Reshaping an antibody against a DUF503 protein

The starting design is an antibody Fv modelled against a DUF503 domain-containing protein from Eubacteriales. It straddles a helix and the neighbouring strands, with VL reaching into nearby loops.

The target sequence: MTTLSARLTFYIPYSVSLKDKRQVCRSLVEKTRNRFNVSIAEVDTQDAHKTLTLGIAVVSGDTAHAQRSLNQIIRFMEEHAEAELIDIEEGA

The starting design: VH: EVQLVESGGGLVQPGGSLRLSCAASGFTISSLLDHWVRQAPGKGLEWVASIRVFPPYISYADSVKGRFTISADTSKNTAYLQMNSLRAEDTAVYYCARRDLELHGGEFIVALEYWGQGTLVTVSS VL: DIQMTQSPSSLSASVGDRVTITCRASQSIRGSSAWYQQKPGSAPSLLIYSGPTLLSGVPSRFSGSRSGTDFTLTISSLQPEDFATYYCQQRQRGQRLTFGQGTKVEIK

Predicted structure:
Amino acid sequence: MTTLSARLTFYIPYSVSLKDKRQVCRSLVEKTRNRFNVSIAEVDTQDAHKTLTLGIAVVSGDTAHAQRSLNQIIRFMEEHAEAELIDIEEGA
Amino acid sequence: EVQLVESGGGLVQPGGSLRLSCAASGFTISSLLDHWVRQAPGKGLEWVASIRVFPPYISYADSVKGRFTISADTSKNTAYLQMNSLRAEDTAVYYCARRDLELHGGEFIVALEYWGQGTLVTVSS
Amino acid sequence: DIQMTQSPSSLSASVGDRVTITCRASQSIRGSSAWYQQKPGSAPSLLIYSGPTLLSGVPSRFSGSRSGTDFTLTISSLQPEDFATYYCQQRQRGQRLTFGQGTKVEIK
């Protein structure tokens, strides 16, 4: 059994409030959960309206499958966020 | 100091192949995005392809998808653009470019801050 | 995909003139945007990113703004070194980019 995680930081250049960020966060989290079996939550920068930091985790029977799943989820989130992915930290 | 140096341009016949290189110094390319942007003579800028090695991300403009392959060799800190089935409309100066993801005064630069000098590709008989 | 329409395609102006260049997106966008300057024989250079933010070292006569799907670059008092071609750039989705077709600013 392997669990892999990543910490993703998104930048929202036109956000002027935490309400704007919450809309981006909610949309992205909902789309991602609808497509993948993934644990996902905001894990940092809760007080920053231009920065959305999400943690994701996956579990699989083997490491190669877990890594492929993680990569697919990151690609999906990057392509579907109304924000720009600016940092990816795997592990932790 | 960050530097990007393109190489590998030249004259090639239609249907031919050419491999461009973008050697980077002052940063590593494994976790940062490299972009290829081209400019046909007297024309505007056209995005061609993007790569990040880890975690993997590759994307292509529709005009080159299936003919061009972007890749990287992290041990050489170099990105490549393999161009196959070249056409006259691929004639352009090819730039590699990347963004700096450092925090500047509480803001990220999410635009193409660093550009190479460009390498000319001419596709003609 | 989002199309970026830049206007005008060229303009003639005198030193000291106020110049405004507009880039219009075909649909609403929330990604990053940028403006680049390119002189003949040189690679583009970044002027403005993330809306109105000037890159360090860019003169304060340059400014950027957004209204809806319209993005503007303004040069408040044109200088001799500002005669160049200007491009807007927008992130589509993921790391896919789109450039406007360019605006050539020429001396009158």

Numbering runs sequentially along each chain. Antibody residues are marked VH or VL, and unmarked residues belong to the target. All structures and binding verdicts here come from calculation, not measurement.

The site is acidic. VH R52 forms a salt bridge with E78, VL R93 with E79, VL R30 with E82, and VH R99 and VL R91 with E84. Around them, CDR-H2 lies against the helix, CDR-H3 covers Y11 and I86, and CDR-L1 meets P13 and Y14. This design is the current lead as we begin.

The first variant makes the substitution S to P at position 50 of VL, in CDR-L2, where the serine grazes Y11 and P13. Predicted affinity increases, and this becomes the current lead. The proline only brushes Y14, and VH V110 loses its contact with Y11, so the contacts offer little explanation. A stiffer loop may be the benefit.

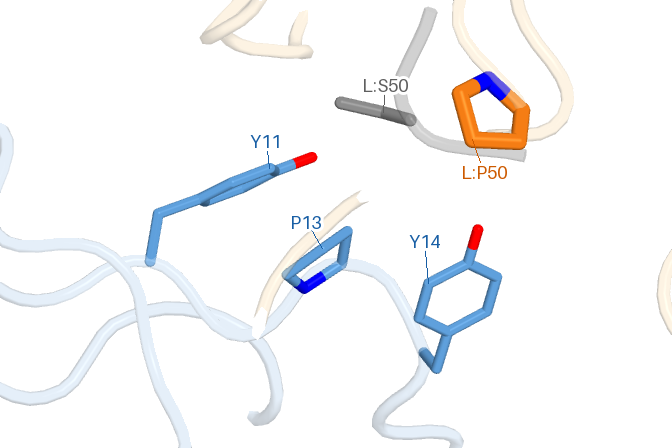
VL S to P at position 50 near Y11, P13 and Y14, with the old side chain gray, the new one orange and target residues blue. The close-ups each come from a single predicted structure, whose polar contacts are dashed; the text counts only contacts that most of the models share.

Next, L to R at position 101 of VH is paired with G to K at position 31 of VL. The old residues skim I86 and Y14, respectively. Predicted binding is unchanged, and the current lead stays. The arginine bridges to D87 and the lysine lies against Y14, but together they bring no net gain.

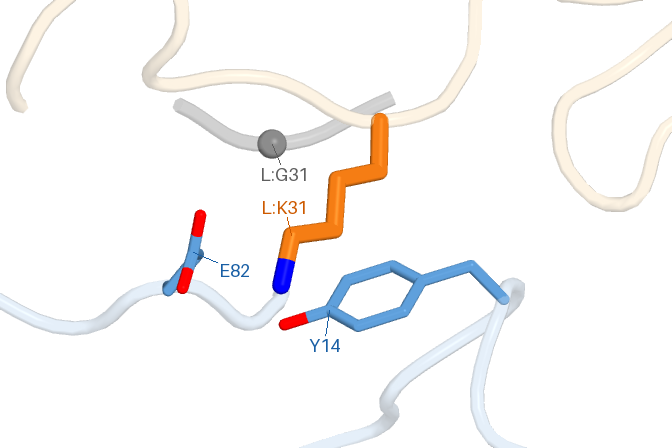
VL G to K at position 31 near Y14 and E82, with the old binder overlaid on the new pose.

Another variant combines Y to S at position 57 of VH with R to L at position 30 and R to S at position 91 of VL. The tyrosine rests on R75, E78 and E79, hydrogen bonding to E79. VL R30 touches E82 and sits near the like charge of K31, while VL R91 holds E84 and the A83 backbone. The calculation disfavors the set, and it is dropped. The pose shifts, the leucine meets P13, and neither serine keeps a steady contact. Losing two well-connected side chains is the likely cost.

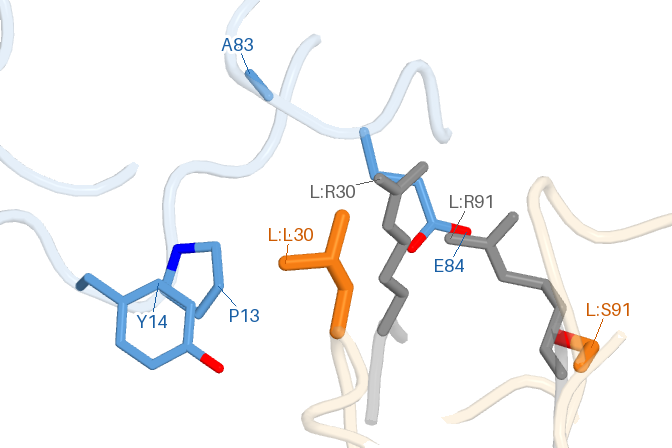
VL R to L at position 30 and R to S at position 91 near P13, Y14, A83 and E84, with the old binder overlaid on the new pose.

In CDR-H3, E to N at position 107 of VH replaces a glutamate in light contact with Y11. Predicted affinity stays about level, so the substitution is not kept. The asparagine hydrogen bonds to Y11, perhaps gaining little over a bond to water.

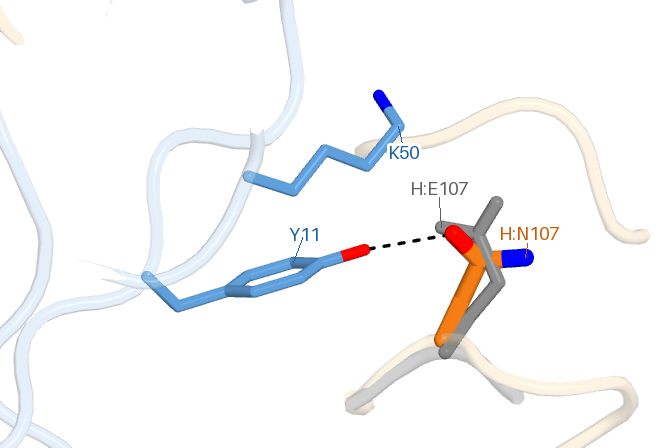
VH E to N at position 107, with Y11 and K50.

R to L at position 30 of VL returns, now with S to N at position 31 of VH. The arginine lies by E82 and K31, and the serine has no lasting contact. The result is a better predicted binder and becomes the current lead. The leucine keeps the E82 contact, while the asparagine stays clear of the target. Relief of repulsion from K31 is plausible, though neither substitution is isolated.

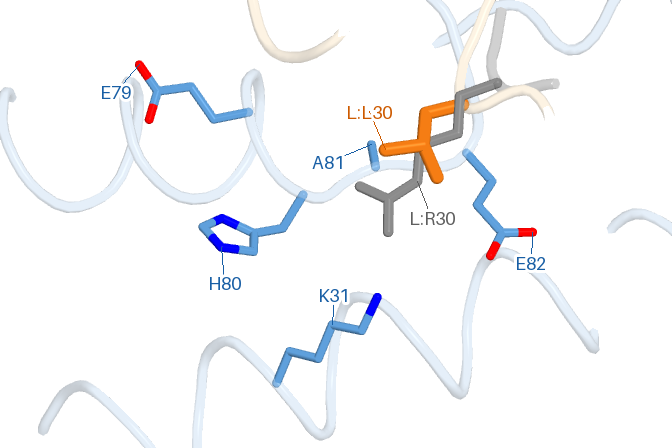
VL R to L at position 30, with the target's K31 and E79 through E82.

Back in CDR-L2 of VL come P to I at position 50 and G to E at position 51. The proline now rests against P13, which the glycine just reaches. Predicted binding is reduced, and both are discarded. The isoleucine still meets P13 and the glutamate hydrogen bonds to Y14, so these contacts do not explain the decline. The loop's shape may depend on its proline and glycine.

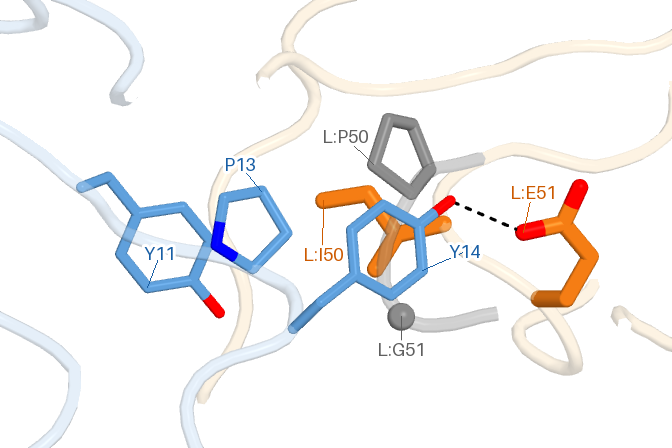
VL P to I at position 50 and G to E at position 51, with Y11, P13 and Y14.

Three VL substitutions follow: S to D at position 32, Q to F at position 95 and R to Y at position 96. The serine grazes E84, the glutamine hydrogen bonds to E78 and E84, and the arginine has no stable contact. Predicted affinity decreases sharply, leaving the current lead in place. In a shifted pose, the phenylalanine only skims E78 and the other two make no steady contact. Added negative charge near E84 and bulk near E78 are both suspects.

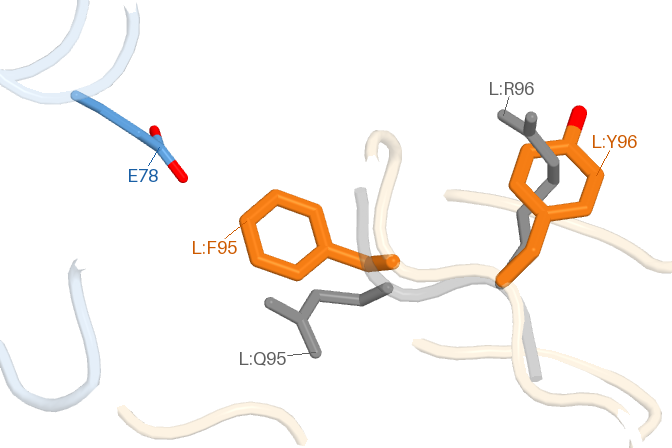
VL Q to F at position 95 and R to Y at position 96 near E78, with the old binder overlaid on the new pose.

In VH, P to V at position 55 accompanies F to W at position 108. The proline sits against I74 and I88, and the phenylalanine covers Y11 and I86. The pair is favored by the calculation and joins the current lead. The valine meets N71 and I74, the tryptophan keeps both old partners, and VH N31 gains a hydrogen bond to D87. A closer fit to the helix or a broader ring over the strands could be responsible.

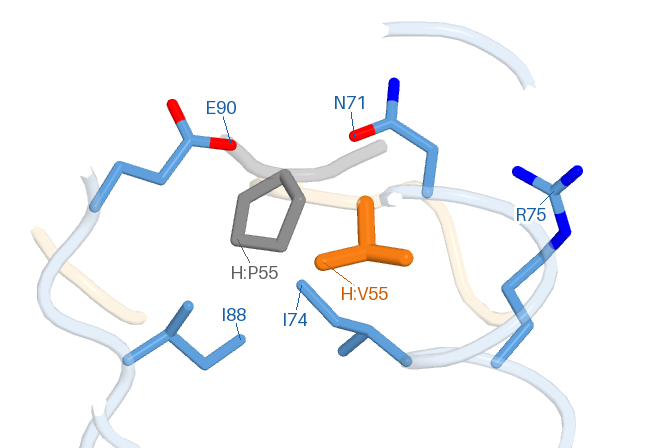
VH P to V at position 55, with N71, I74, R75, I88 and E90.

The next variant has Y to F at position 57 of VH and P to A at position 50 of VL. The tyrosine lies along R75 and E78 with a hydrogen bond to E79, and the proline touches P13. This is a much poorer predicted binder and is set aside. The phenylalanine retains only a glancing contact with E79, and the alanine meets Y11. The missing hydroxyl may have anchored the ring, although losing the proline could also matter.

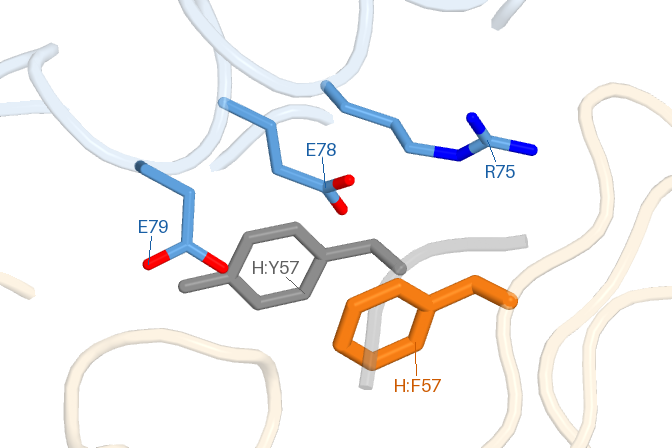
VH Y to F at position 57, with R75, E78 and E79.

Within VL, I to T at position 29 is combined with Q to L at position 95. The isoleucine has no regular target contact, and the glutamine hydrogen bonds to E78. Predicted binding is improved, and both carry forward. The threonine stays off the target, the leucine nestles against E78, and VL gains contacts with Y14 and the A81 backbone. Glutamate has a nonpolar stem, which may suit a leucine neighbour.

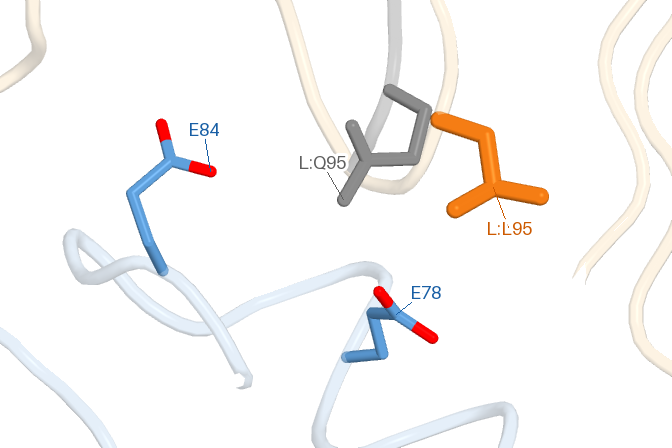
VL Q to L at position 95, with E78 and E84.

N to Q at position 31 of VH lengthens the side chain that hydrogen bonds to D87. Predicted binding is essentially unchanged, and the asparagine stays. The glutamine bonds to the I88 backbone instead, apparently an even trade.

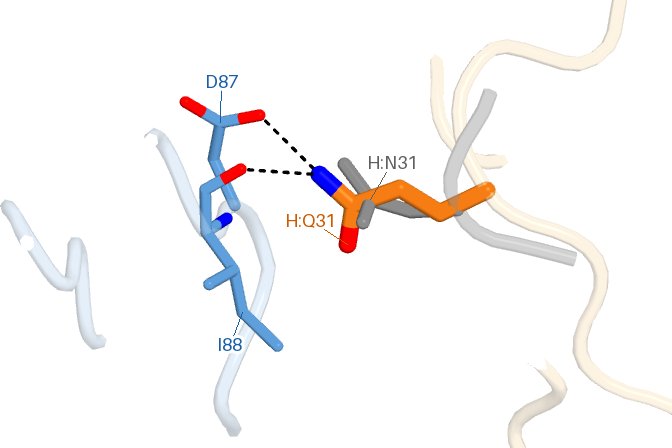
VH N to Q at position 31, with D87 and I88.

At the same site, N to L at position 31 of VH comes with S to M at position 32 and P to L at position 50 of VL. The asparagine bonds to D87, the serine skims P13, Y14 and E84, and the proline rests on P13 and Y14. The combination is expected to hurt considerably and is not kept. VH L31 loses touch with the target, VL M32 meets E84, and VL L50 meets Y11 and P13. VH R52 also loses its hold on L85, suggesting that added bulk unsettles the wider interface.

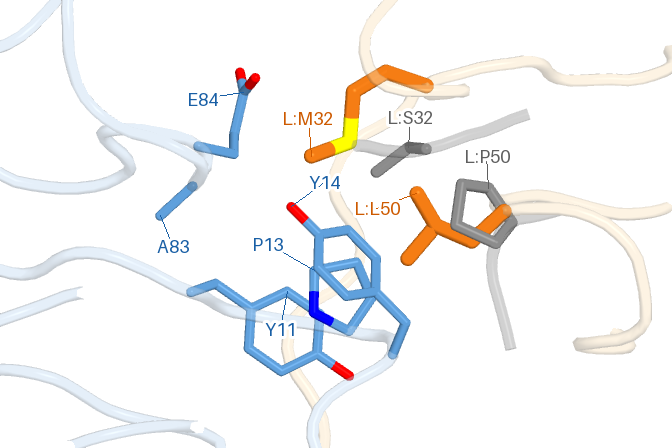
VL P to L at position 50 and S to M at position 32, with Y11, P13, Y14, A83 and E84.

In CDR-L3 of VL, the next substitutions are R to M at position 91 and R to I at position 93. The first arginine binds E84 and the backbone of A81 and A83, and the second pairs with E79. Predicted affinity decreases steeply, so the arginines remain. The methionine touches E84 and the isoleucine E82, but neither can supply the charge or hydrogen bonds this acidic patch seems to need.

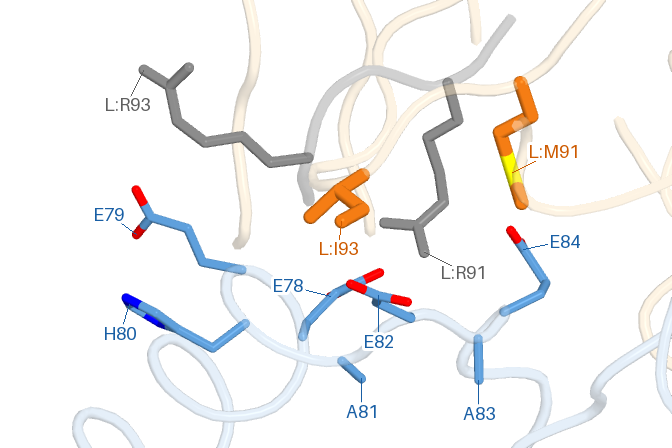
VL R to M at position 91 and R to I at position 93, with E78 through E84.

L to Y at position 95 of VL changes only the residue lying against E78. The calculation strongly disfavors it, and the current lead stands. The tyrosine keeps that contact and hydrogen bonds to the L85 backbone, while VH R52 loses its own bond there and its close fit against E78 and L85. The ring probably crowds out a more valuable partner.

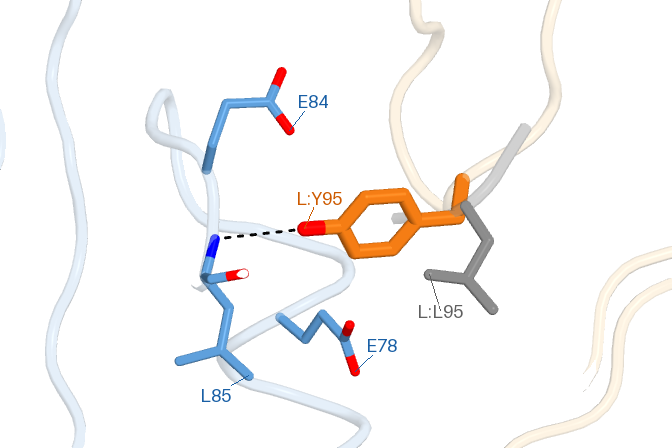
VL L to Y at position 95, with E78, E84 and L85.

R to G at position 52 of VH is then tried with G to K at position 94 of VL. The arginine bridges to E78 and holds L85, and the glycine makes a backbone hydrogen bond with E79. Predicted binding is greatly reduced, and the variant is dropped. No reliable pose emerges, so new contacts cannot be read. Either removing the arginine or crowding the glycine's site could be to blame.

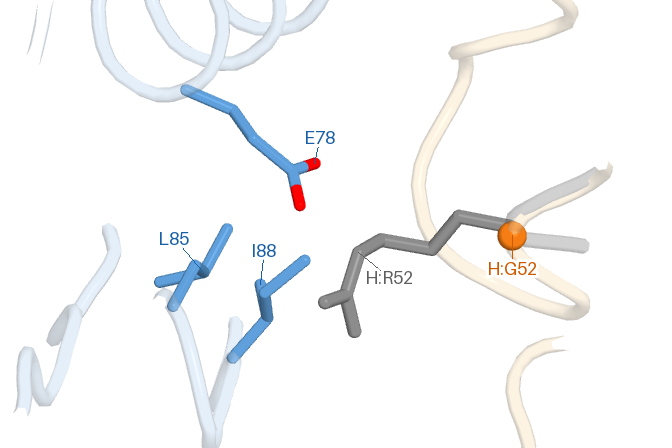
VH R to G at position 52 near E78, L85 and I88, with the variant overlaid on the earlier pose.

L to S at position 95 of VL puts a small polar group where leucine meets E78. Predicted affinity decreases, and the leucine is retained. The serine makes no lasting contact, and VH R52 no longer lies against L85. Taken with the tyrosine result, this suggests a space best filled by a medium-sized side chain.

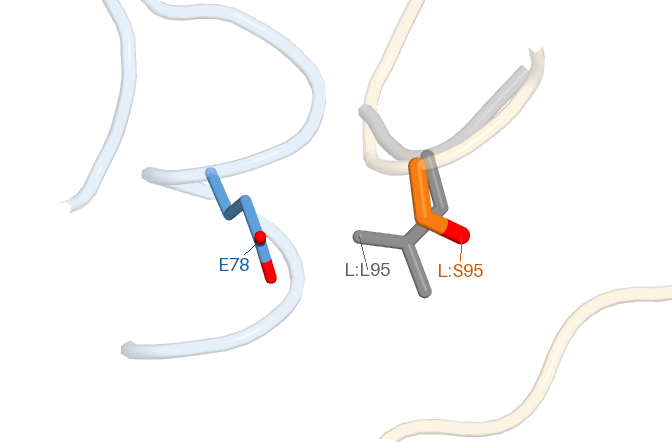
VL L to S at position 95, with E78.

Another variant pairs R to Y at position 99 of VH with R to V at position 91 of VL. VH R99 touches I86 and bonds to the L85 backbone, while VL R91 engages A81, A83 and E84. It is a far poorer predicted binder and goes no further. Its placement is too uncertain to assign contacts. Every variant lacking VL R91 has lost ground, which points to that arginine, though it is never changed alone.

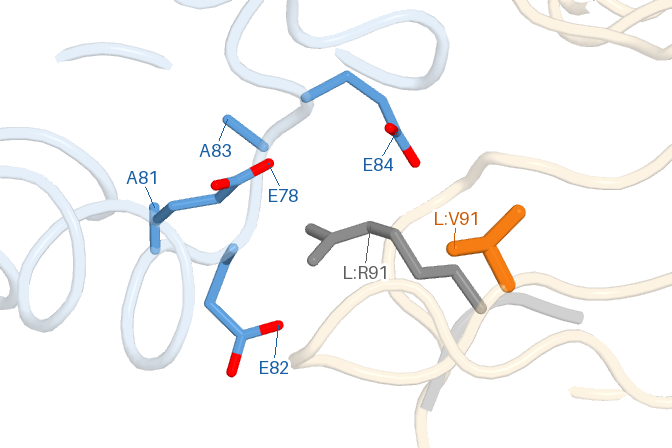
VL R to V at position 91, with E78 and A81 through E84.

In VH, F to L at position 54, P to G at position 56 and L to R at position 101 arrive together. In the current lead, the phenylalanine and leucine have no steady contacts, and the proline's backbone bonds to R75. The set is expected to help and is adopted. VH L54 settles against I88 and E90, VH G56 grazes R75, and VH V55 takes over the backbone bond. VH R101 bridges to D87, as it did earlier without net gain, so a reshaped CDR-H2 may contribute, but the effects cannot be separated.

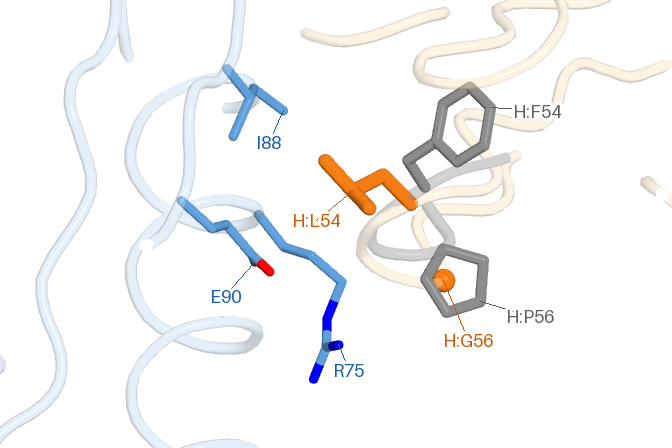
VH F to L at position 54 and P to G at position 56, with R75, I88 and E90.

That variant is the best overall, a far better predicted binder than the start, with a confidently modelled interface. It carries VH N31, L54, V55, G56, R101 and W108, plus VL T29, L30, P50 and L95.

Its sequence: VH: EVQLVESGGGLVQPGGSLRLSCAASGFTISNLLDHWVRQAPGKGLEWVASIRVLVGYISYADSVKGRFTISADTSKNTAYLQMNSLRAEDTAVYYCARRDRELHGGEWIVALEYWGQGTLVTVSS VL: DIQMTQSPSSLSASVGDRVTITCRASQSTLGSSAWYQQKPGSAPSLLIYPGPTLLSGVPSRFSGSRSGTDFTLTISSLQPEDFATYYCQQRQRGLRLTFGQGTKVEIK

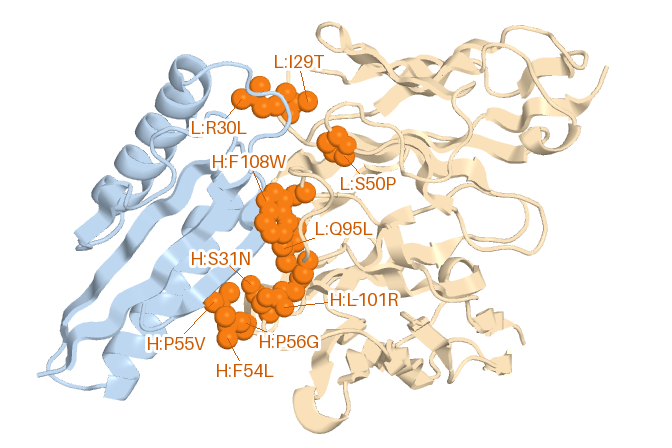
The final complex, with the target pale blue, the binder pale orange and side chains that differ from the start as orange spheres.

The predictions favor a binder that meets this target's acidic centre with arginines: VH R52 at E78, VL R93 at E79, and VL R91 and VH R99 at E84. All but VL R93 also hydrogen bond to the target's backbone. Around that centre, they favor a tyrosine at VH 57 reaching E79, aliphatic side chains at VH 54 and 55 against I88 and I74, an aromatic at VH 108 over Y11 and I86, and proline at VL 50 beside P13 and Y14. Much of this evidence comes from combined substitutions. The clearest single-position preferences are proline over serine at VL 50, and leucine over tyrosine or serine at VL 95.

The predictions argue against stripping the central arginines, crowding VH R52 or adding bulk near P13, and possibly against a positive charge beside the target's K31. An extra hydrogen bond or salt bridge at the rim does not by itself promise better predicted binding.